Side-chain changes in a minibinder against the ribosomal protein S18 acetylase RimI

The chosen site on RimI from Ignavigranum ruoffiae posed a mixed chemical problem. An exposed strand edge offered backbone hydrogen bonds, the neighbouring helix and sheet presented hydrophobic side chains, and charged residues lay around both. A binder had to cover the nonpolar surface while satisfying the polar groups beside it. All structures and binding effects described here were computed, and none was measured.

Target sequence: MLYIIRKGDSVPSHLLVAIEAIDWPAGTYVADILRQQSMAPSDYYFILSQDSPDANKKDQLVAFAAYVEQDIIADPAICPCIATVYVEPSFRQRGLSRDLVHLVELHAKAQNQQDLYINTQHQGLYEPLGYQQFDCQIDTKGRTIYLYHKTLY

Starting binder, 79 residues: QVIRPDPSSFFFILEIEELDGGRELAKIELFDKDGRPLSRYSADVIVNSEYLRQLKDPEFIRVLRRIARRRRRREREDR

Co-folded model of the target and the binder:
Amino acid sequence: MLYIIRKGDSVPSHLLVAIEAIDWPAGTYVADILRQQSMAPSDYYFILSQDSPDANKKDQLVAFAAYVEQDIIADPAICPCIATVYVEPSFRQRGLSRDLVHLVELHAKAQNQQDLYINTQHQGLYEPLGYQQFDCQIDTKGRTIYLYHKTLY
Amino acid sequence: QVIRPDPSSFFFILEIEELDGGRELAKIELFDKDGRPLSRYSADVIVNSEYLRQLKDPEFIRVLRRIARRRRRREREDR
């Protein structure tokens, strides 16, 4: 199942619990946004689940990613962003994060956007996907945040 | 509803089921150009009605197909 969520759309509670429980602090952050409906009107969340072979069991979280007007960098020119890309450990090494990034790029094109940004603590993850680092900044905790950009056609 | 993105590509059937709260279940089944079902690439999408028009993009459907394939476990992957 793929859930495409904007402000006003409900997310099944079992998926919110699963997102909150992931081994990443961003899980709590994303779950709180979705529960409180605190996202911007142009923000979208893409939540991927796996159907259970048992029809009596609920679908299980696989991955998620966000398309947001503003991520952790306050500069309004750094918009829109791909944020909070996550894949569950048992589903890694299958190219799913690359596919979710591609989905968000297609969404951004459909919103008439020519540019897409990624703010990340990591280097090397997004260069193979056509992103280029154009800046870096130090966050309030002293961590380096790398700023990436891609032109969409 | 049957949607053909172009003559040289895959085509798909978009079945729409209304859910509570103005949400819709779009069930997407993929077919090859010879009309054979690609059921291992089928995807279900829960969206609002305004987003459904964007699901007609052939590239979006190709990405959904890859996701559905890559999400599945195979016997060979378990060995």

In the starting model, the binder's third strand ran along target residues M1 to I4, its first helix reached target H107 and Q111, and its second helix lay across the target surface from R94 to L106. Each mutant was made from the best design so far, the incumbent, and compared with it. All changes were in the binder.

The first mutant, R to F at position 71 with R to K at position 73, gave a predicted loss. Binder R71, in the second helix, had rested against target L48, Q50 and V62 and hydrogen bonded to Q50 and the S49 backbone, while binder R73 sat in a loop near the like charge of target R94. The mutant could not be placed reliably. Phenylalanine cannot make arginine's side-chain hydrogen bonds, a possible cause, although the two changes were not separated.

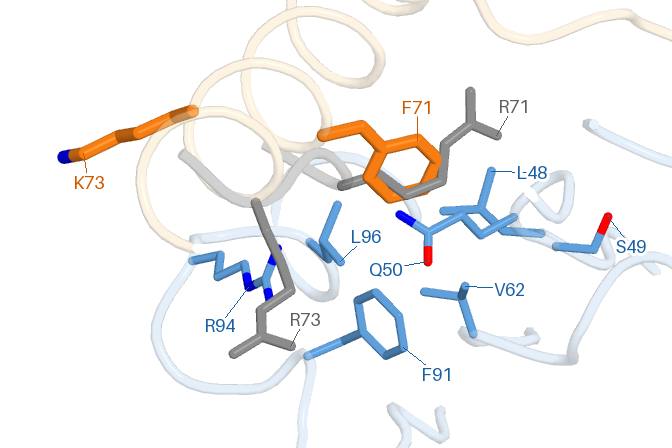
R to F at position 71 and R to K at position 73 near target L48, Q50 and R94, with old side chains gray, new ones orange and target residues blue. Here and below, any dashes link polar atoms that lie close in one sampled model; a bond that most other predictions lack is treated as absent in the text.

With E to D at position 59 and L to M at position 64, predicted binding was reduced. In the second helix, binder E59 had lain against target H102 and L106, whereas L64 only grazed target L2 and L103. No dependable complex emerged. The shorter aspartate may have reached the target helix less well, but methionine could also have contributed.

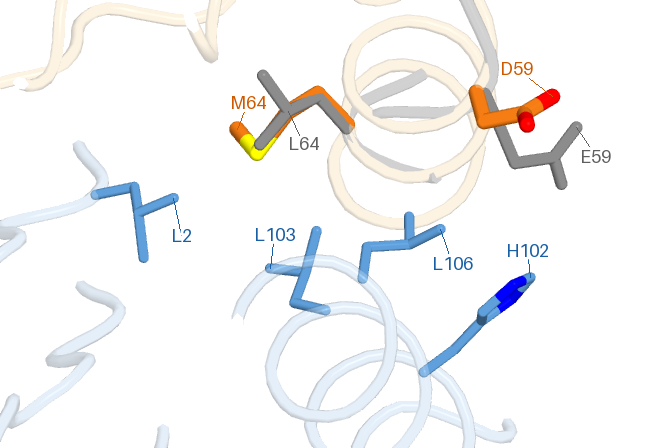
E to D at position 59 and L to M at position 64, with target L2, H102, L103 and L106.

Combining Y to F at position 51 with R to K at position 71 made the binder less likely to bind, by the model. Binder Y51, in the first helix, had touched target I4 and Y44 and hydrogen bonded to H107. The mutant's placement was uncertain. Both changes were conservative, yet each removed a hydrogen-bonding group, the tyrosine hydroxyl or the arginine guanidinium, and either might have mattered.

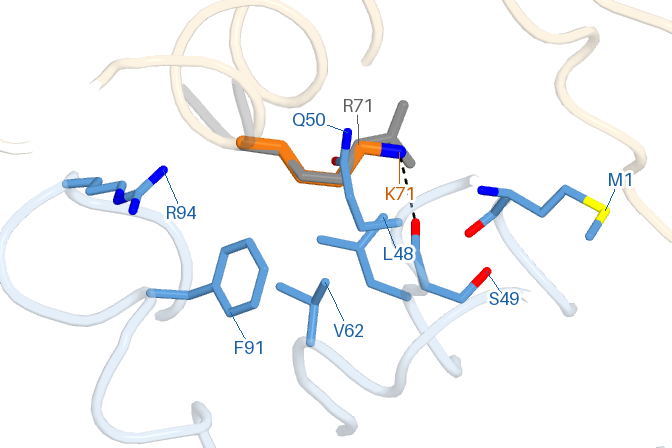
R to K at position 71, with target L48, S49, Q50 and V62.

R to E at position 70 was predicted to diminish binding. From the second helix, binder R70 had stretched along target R94, G95 and L96, hydrogen bonded to the R94 backbone and formed a salt bridge with D99. The model found no convincing arrangement for the mutant. Charge reversal probably replaced attraction to target D99 with repulsion.

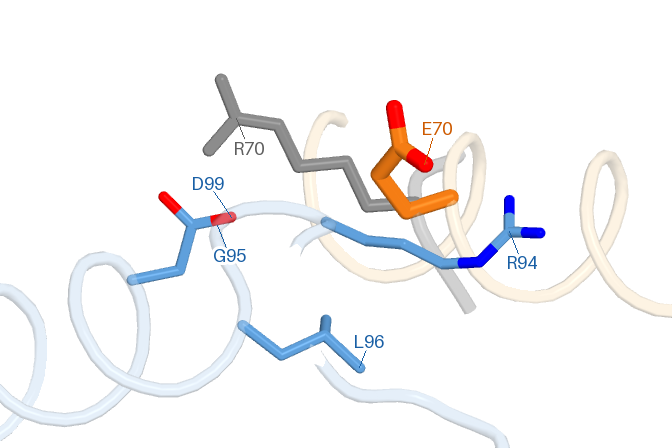
R to E at position 70, with target R94, G95, L96 and D99.

A to L at position 43 produced a large predicted gain. The alanine, in the third strand, had made no consistent contact, whereas leucine reached target M1 and L2. Binder R73 also acquired a hydrogen bond to the target R94 backbone. The larger side chain plausibly buried hydrophobic surface that a methyl group had left uncovered. This mutant became the incumbent.

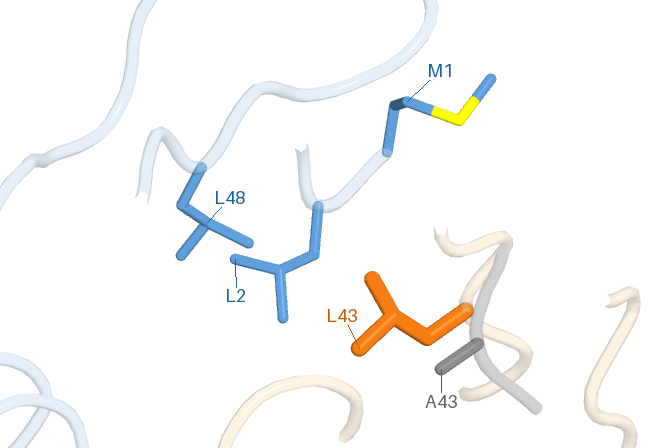
A to L at position 43, with target M1, L2 and L48.

I to P at position 46, together with R to K at position 76, sharply reduced predicted binding. Binder I46 had covered target M1 and Y3 and paired through its backbone with L2 and I4, while loop residue R76 had no regular partner. The mutant had no trustworthy bound structure. Proline lacks an amide hydrogen, so it probably could not sustain the strand pairing in this alignment.

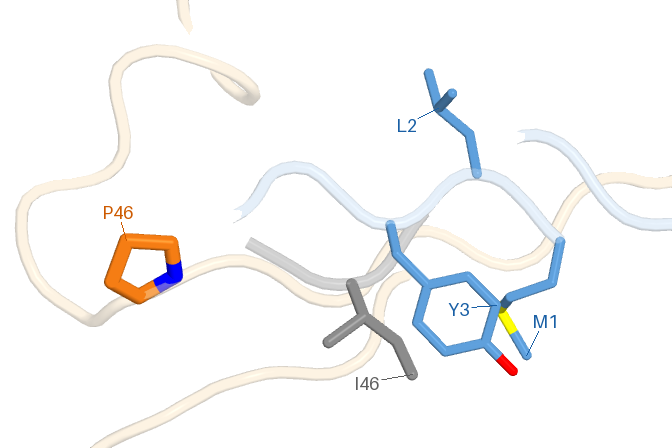
I to P at position 46, with the mutant laid onto the earlier design's pose beside target M1, L2 and Y3.

Y to E at position 41 and S to K at position 42 improved predicted binding. Neither third-strand position touched the target consistently before or after. Elsewhere, binder I67 lost contact with target L103, and binder R73 lost its bond to the target R94 backbone. The contacts did not explain the gain. Both changes were carried forward.

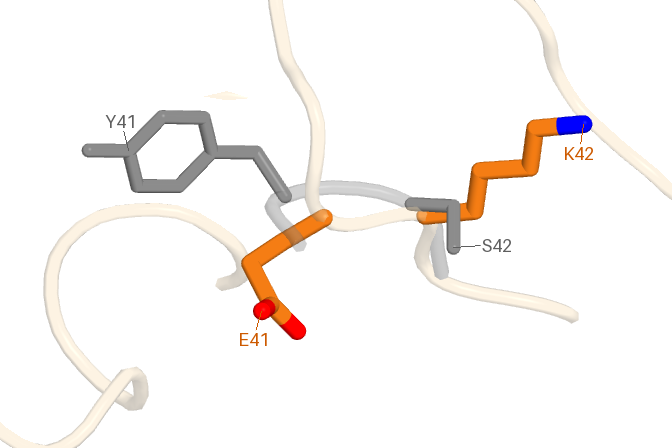
Y to E at position 41 and S to K at position 42, with no target residue close enough to be drawn.

After E to A at position 50, predicted binding was essentially unchanged. The glutamate, in the first helix, had formed a salt bridge with target R6, which alanine merely brushed. Binder F60 gained contact with target I4, and binder I67 with L103. The salt bridge seemed dispensable, perhaps because water competes well for exposed charges or because the new contacts compensated. The incumbent was retained.

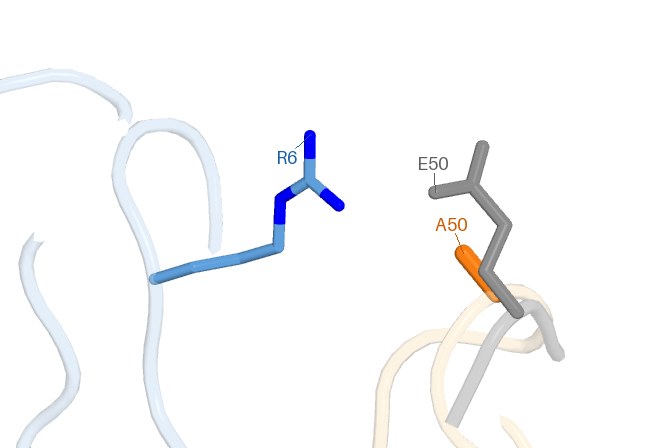
E to A at position 50, with target R6.

A large predicted loss followed V to W at position 63. Binder V63, in the second helix, had fitted against target D99, H102 and L103. The mutant could not be positioned with confidence. A bulky indole probably did not fit where the small valine had let the two helices approach closely.

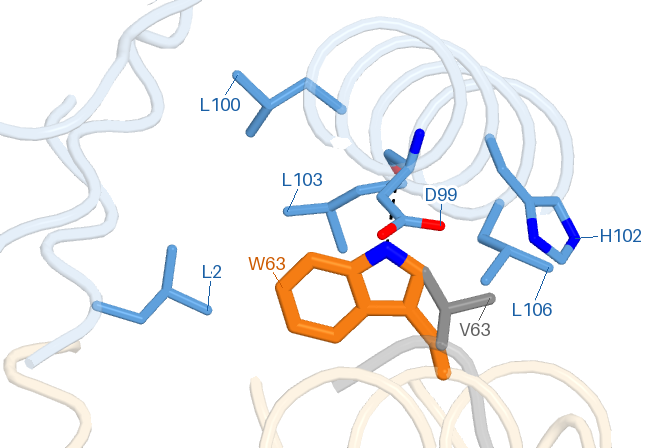
V to W at position 63, with target D99, H102, L103 and L106.

V to F at position 45 left the binder much less likely to bind, by the model. In the third strand, valine had contacted target L2 and I4, but phenylalanine kept only L2. Binder R71 also lost target F91. A new salt bridge from binder R23 to target D9 and a contact from binder Q54 to target A110 did not compensate. The compact, branched valine apparently suited this space better than a ring.

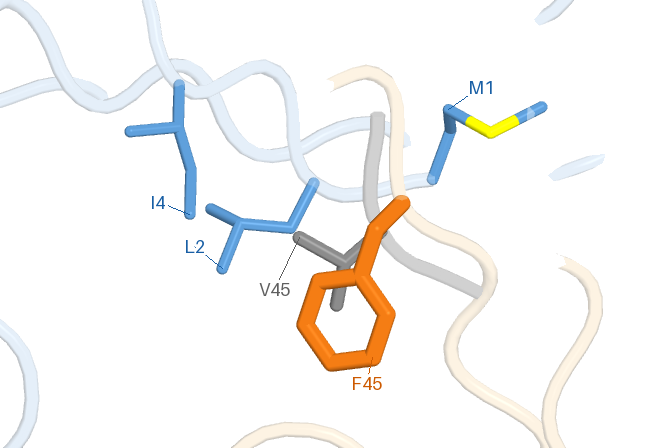
V to F at position 45, with target M1, L2 and I4.

The mutant carrying I to K at position 46 and E to P at position 50 showed a large predicted loss. Lysine preserved the backbone pairing and the contacts with target M1 and Y3, while proline gave up the salt bridge to target R6. Binder R23, L25 and V63 lost interactions with target S10, M1 and D99, respectively. Since alanine had shown that the salt bridge could be spared, likelier causes were proline distorting the first helix or a charge sitting beside nonpolar target residues.

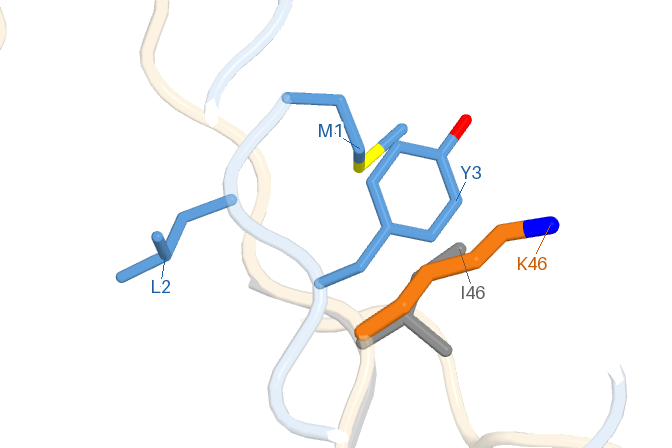
I to K at position 46, with target M1, L2 and Y3.

A to V at position 26 with I to P at position 46 was predicted to boost binding. Position 26, in the second strand, stayed out of steady contact. P46 left the strand pairing and rested against target R6, and the alignment slid by two residues: binder D44 now paired with target L2 and I4, and binder K42 with L2. K42 also covered target M1, which binder L43 released, and binder R23 bonded to the target I4 backbone and formed a salt bridge with D9.

In this alignment, position 46 no longer needed an amide hydrogen for pairing. The earlier proline mutant had lacked V26, E41 and K42 and had carried K76, so the different outcome probably depended on that context. Neither new change could be credited alone, and both entered the incumbent.

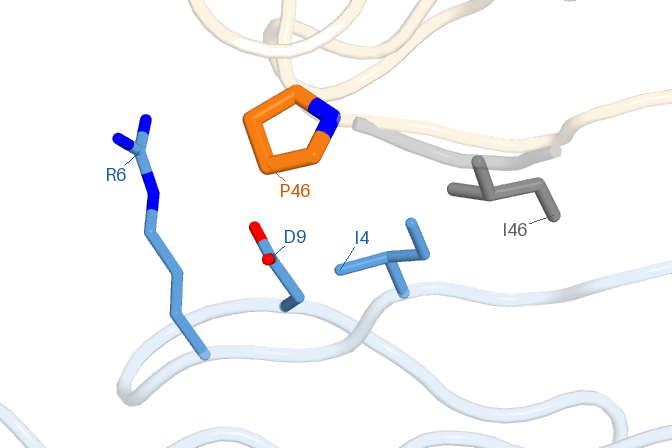
I to P at position 46, with the old binder laid onto the new pose beside target I4, R6 and D9.

D to L at position 44 and R to N at position 72 greatly reduced predicted binding. Binder D44 had paired with target L2 and I4 and touched Y3, but leucine only skimmed L2, and the pairing between binder K42 and target L2 also disappeared. Position 72, in the second helix, remained at the fringe of target Q50 and R94. The loss most likely arose from the disrupted strand pairing.

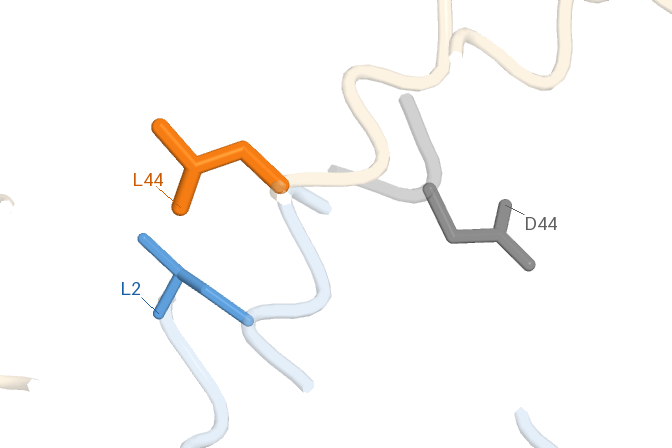
D to L at position 44, with the old binder laid onto the new pose beside target L2.

I to R at position 3 with I to V at position 67 was predicted to diminish binding substantially. Binder I3 lay in a loop without steady target contact, whereas I67, in the second helix, nestled among target L48, L96, D99 and L103. No reliable complex was obtained. Valine, one carbon smaller, may have underfilled this largely hydrophobic patch, though an effect of the arginine on the binder's fold was not excluded.

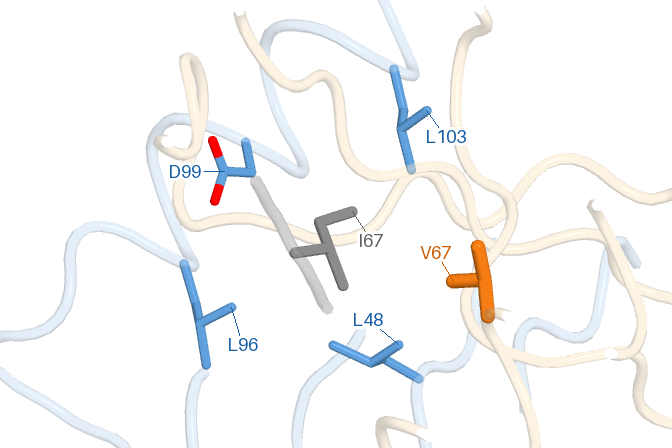
I to V at position 67, with the mutant laid onto the earlier design's pose beside target L48, L96, D99 and L103.

On its own, R to I at position 71 caused a large predicted loss. Isoleucine kept the backbone hydrogen bonds to target Q50 and R94, still touched Q50 and V62, and added L96, but lost L48, F91 and the bond to the S49 backbone. The binder shifted, and its R23 and L25 lost contacts with target I4, D9 and M1. This suggested that arginine's reach and polar tip helped fix the whole orientation, consistent with the mutants containing phenylalanine or lysine here.

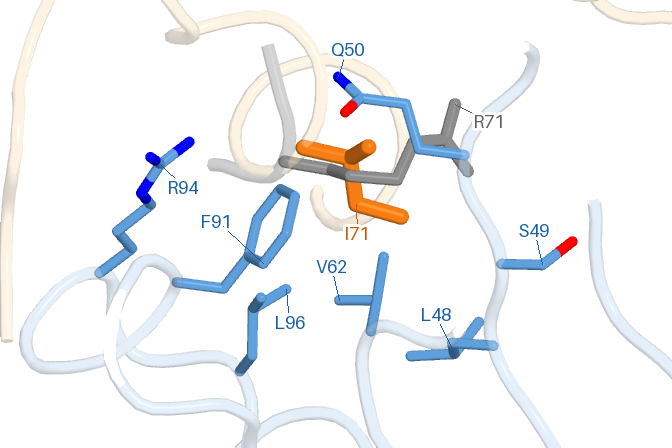
R to I at position 71, with target L48, S49, Q50, F91 and L96.

With D to L at position 44 and R to I at position 71 together, the binder was far less likely to bind, by the model. Binder L44 touched target M1 and Y3 and paired with L2, but not with I4. Binder I71 again missed target L48, S49 and F91, and binder R23 ended up near the like charge of target R6. Because isoleucine alone had caused a large predicted loss, the leucine's share was unclear.

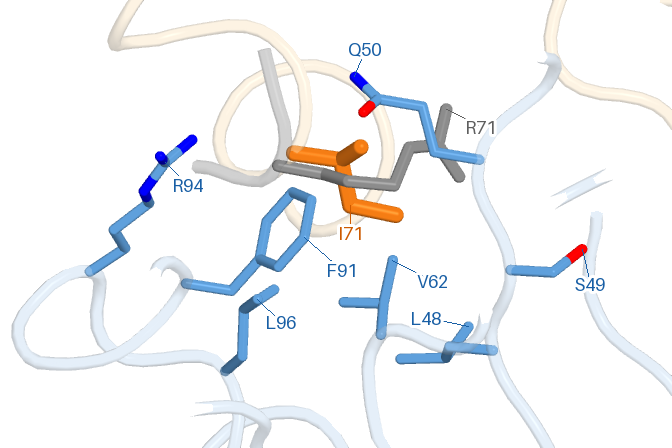
R to I at position 71, with target L48, S49, Q50, V62 and R94.

Pairing D to L at position 44 with I to V at position 67 markedly reduced predicted binding. The original residues had supported the pairing with target L2 and I4 and the hydrophobic contact around target L96 and L103, respectively. The mutant's bound arrangement was unresolved. Both regions may have been weakened, but neither change was tested alone.

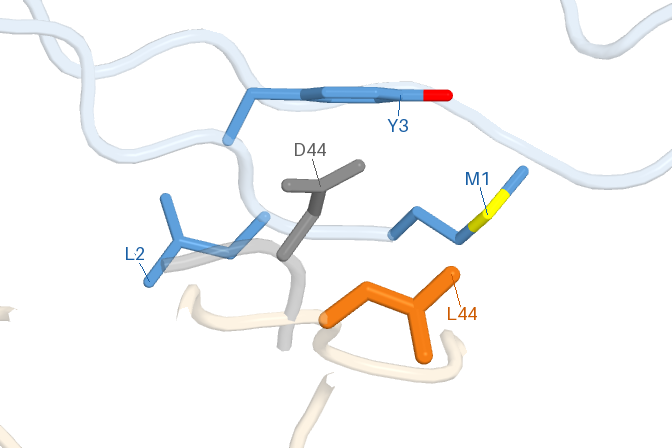
D to L at position 44, with target M1, L2 and Y3.

D to G at position 44 with Y to R at position 51 gave a large predicted loss. In the incumbent, binder D44 paired with the target strand, and binder Y51 lay against target I4 and F46 while hydrogen bonding to H107. The model did not settle on a credible complex. Glycine could have loosened the strand, and arginine could have been a poor substitute for an aromatic ring on this hydrophobic surface.

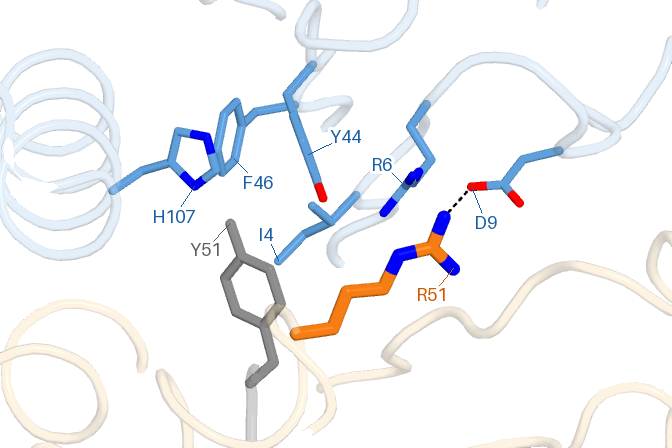
Y to R at position 51, with target I4, Y44, F46 and H107.

The best design overall carried A to V at position 26, Y to E at position 41, S to K at position 42, A to L at position 43 and I to P at position 46. Its predicted binding was greatly improved over the start, and its interface was modelled with confidence.

Final binder: QVIRPDPSSFFFILEIEELDGGRELVKIELFDKDGRPLSREKLDVPVNSEYLRQLKDPEFIRVLRRIARRRRRREREDR

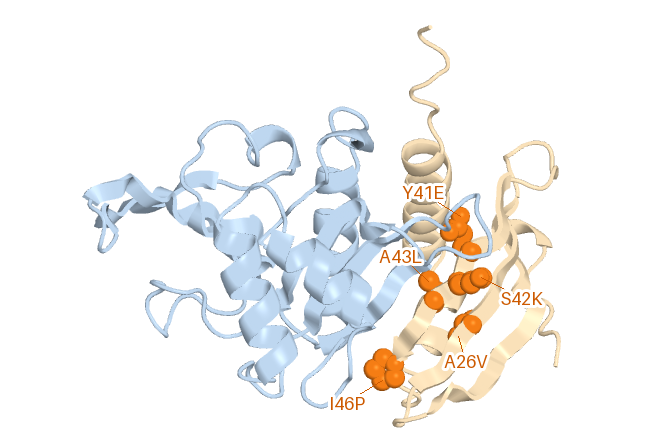
The final complex, with the target pale blue, the binder pale orange and side chains that differ from the start shown as orange spheres.

Taken together, the predictions favored a binder strand paired with the backbone of target L2 and I4. In the final alignment, binder K42 and D44 supplied that pairing, with K42 also forming a salt bridge to target D51. Leucine at position 43 covered target L2, and a compact valine at position 45 met target I4. Proline at position 46 was accommodated only when it lay beyond the paired segment.

On the helical side, the predictions favored a small hydrophobic residue at binder position 63, arginine at position 70 facing target D99, and arginine at position 71 reaching the target S49 backbone. Evidence from paired changes also supported keeping binder Y51 beside target H107, E59 beside H102, and I67 among L48, L96 and L103. The salt bridge from position 50 to target R6 appeared optional. The changes to avoid were bulky aromatic rings at positions 45 and 63, a negative charge at 70, replacement of R71 and, less certainly, leucine or glycine at 44 and proline at 50.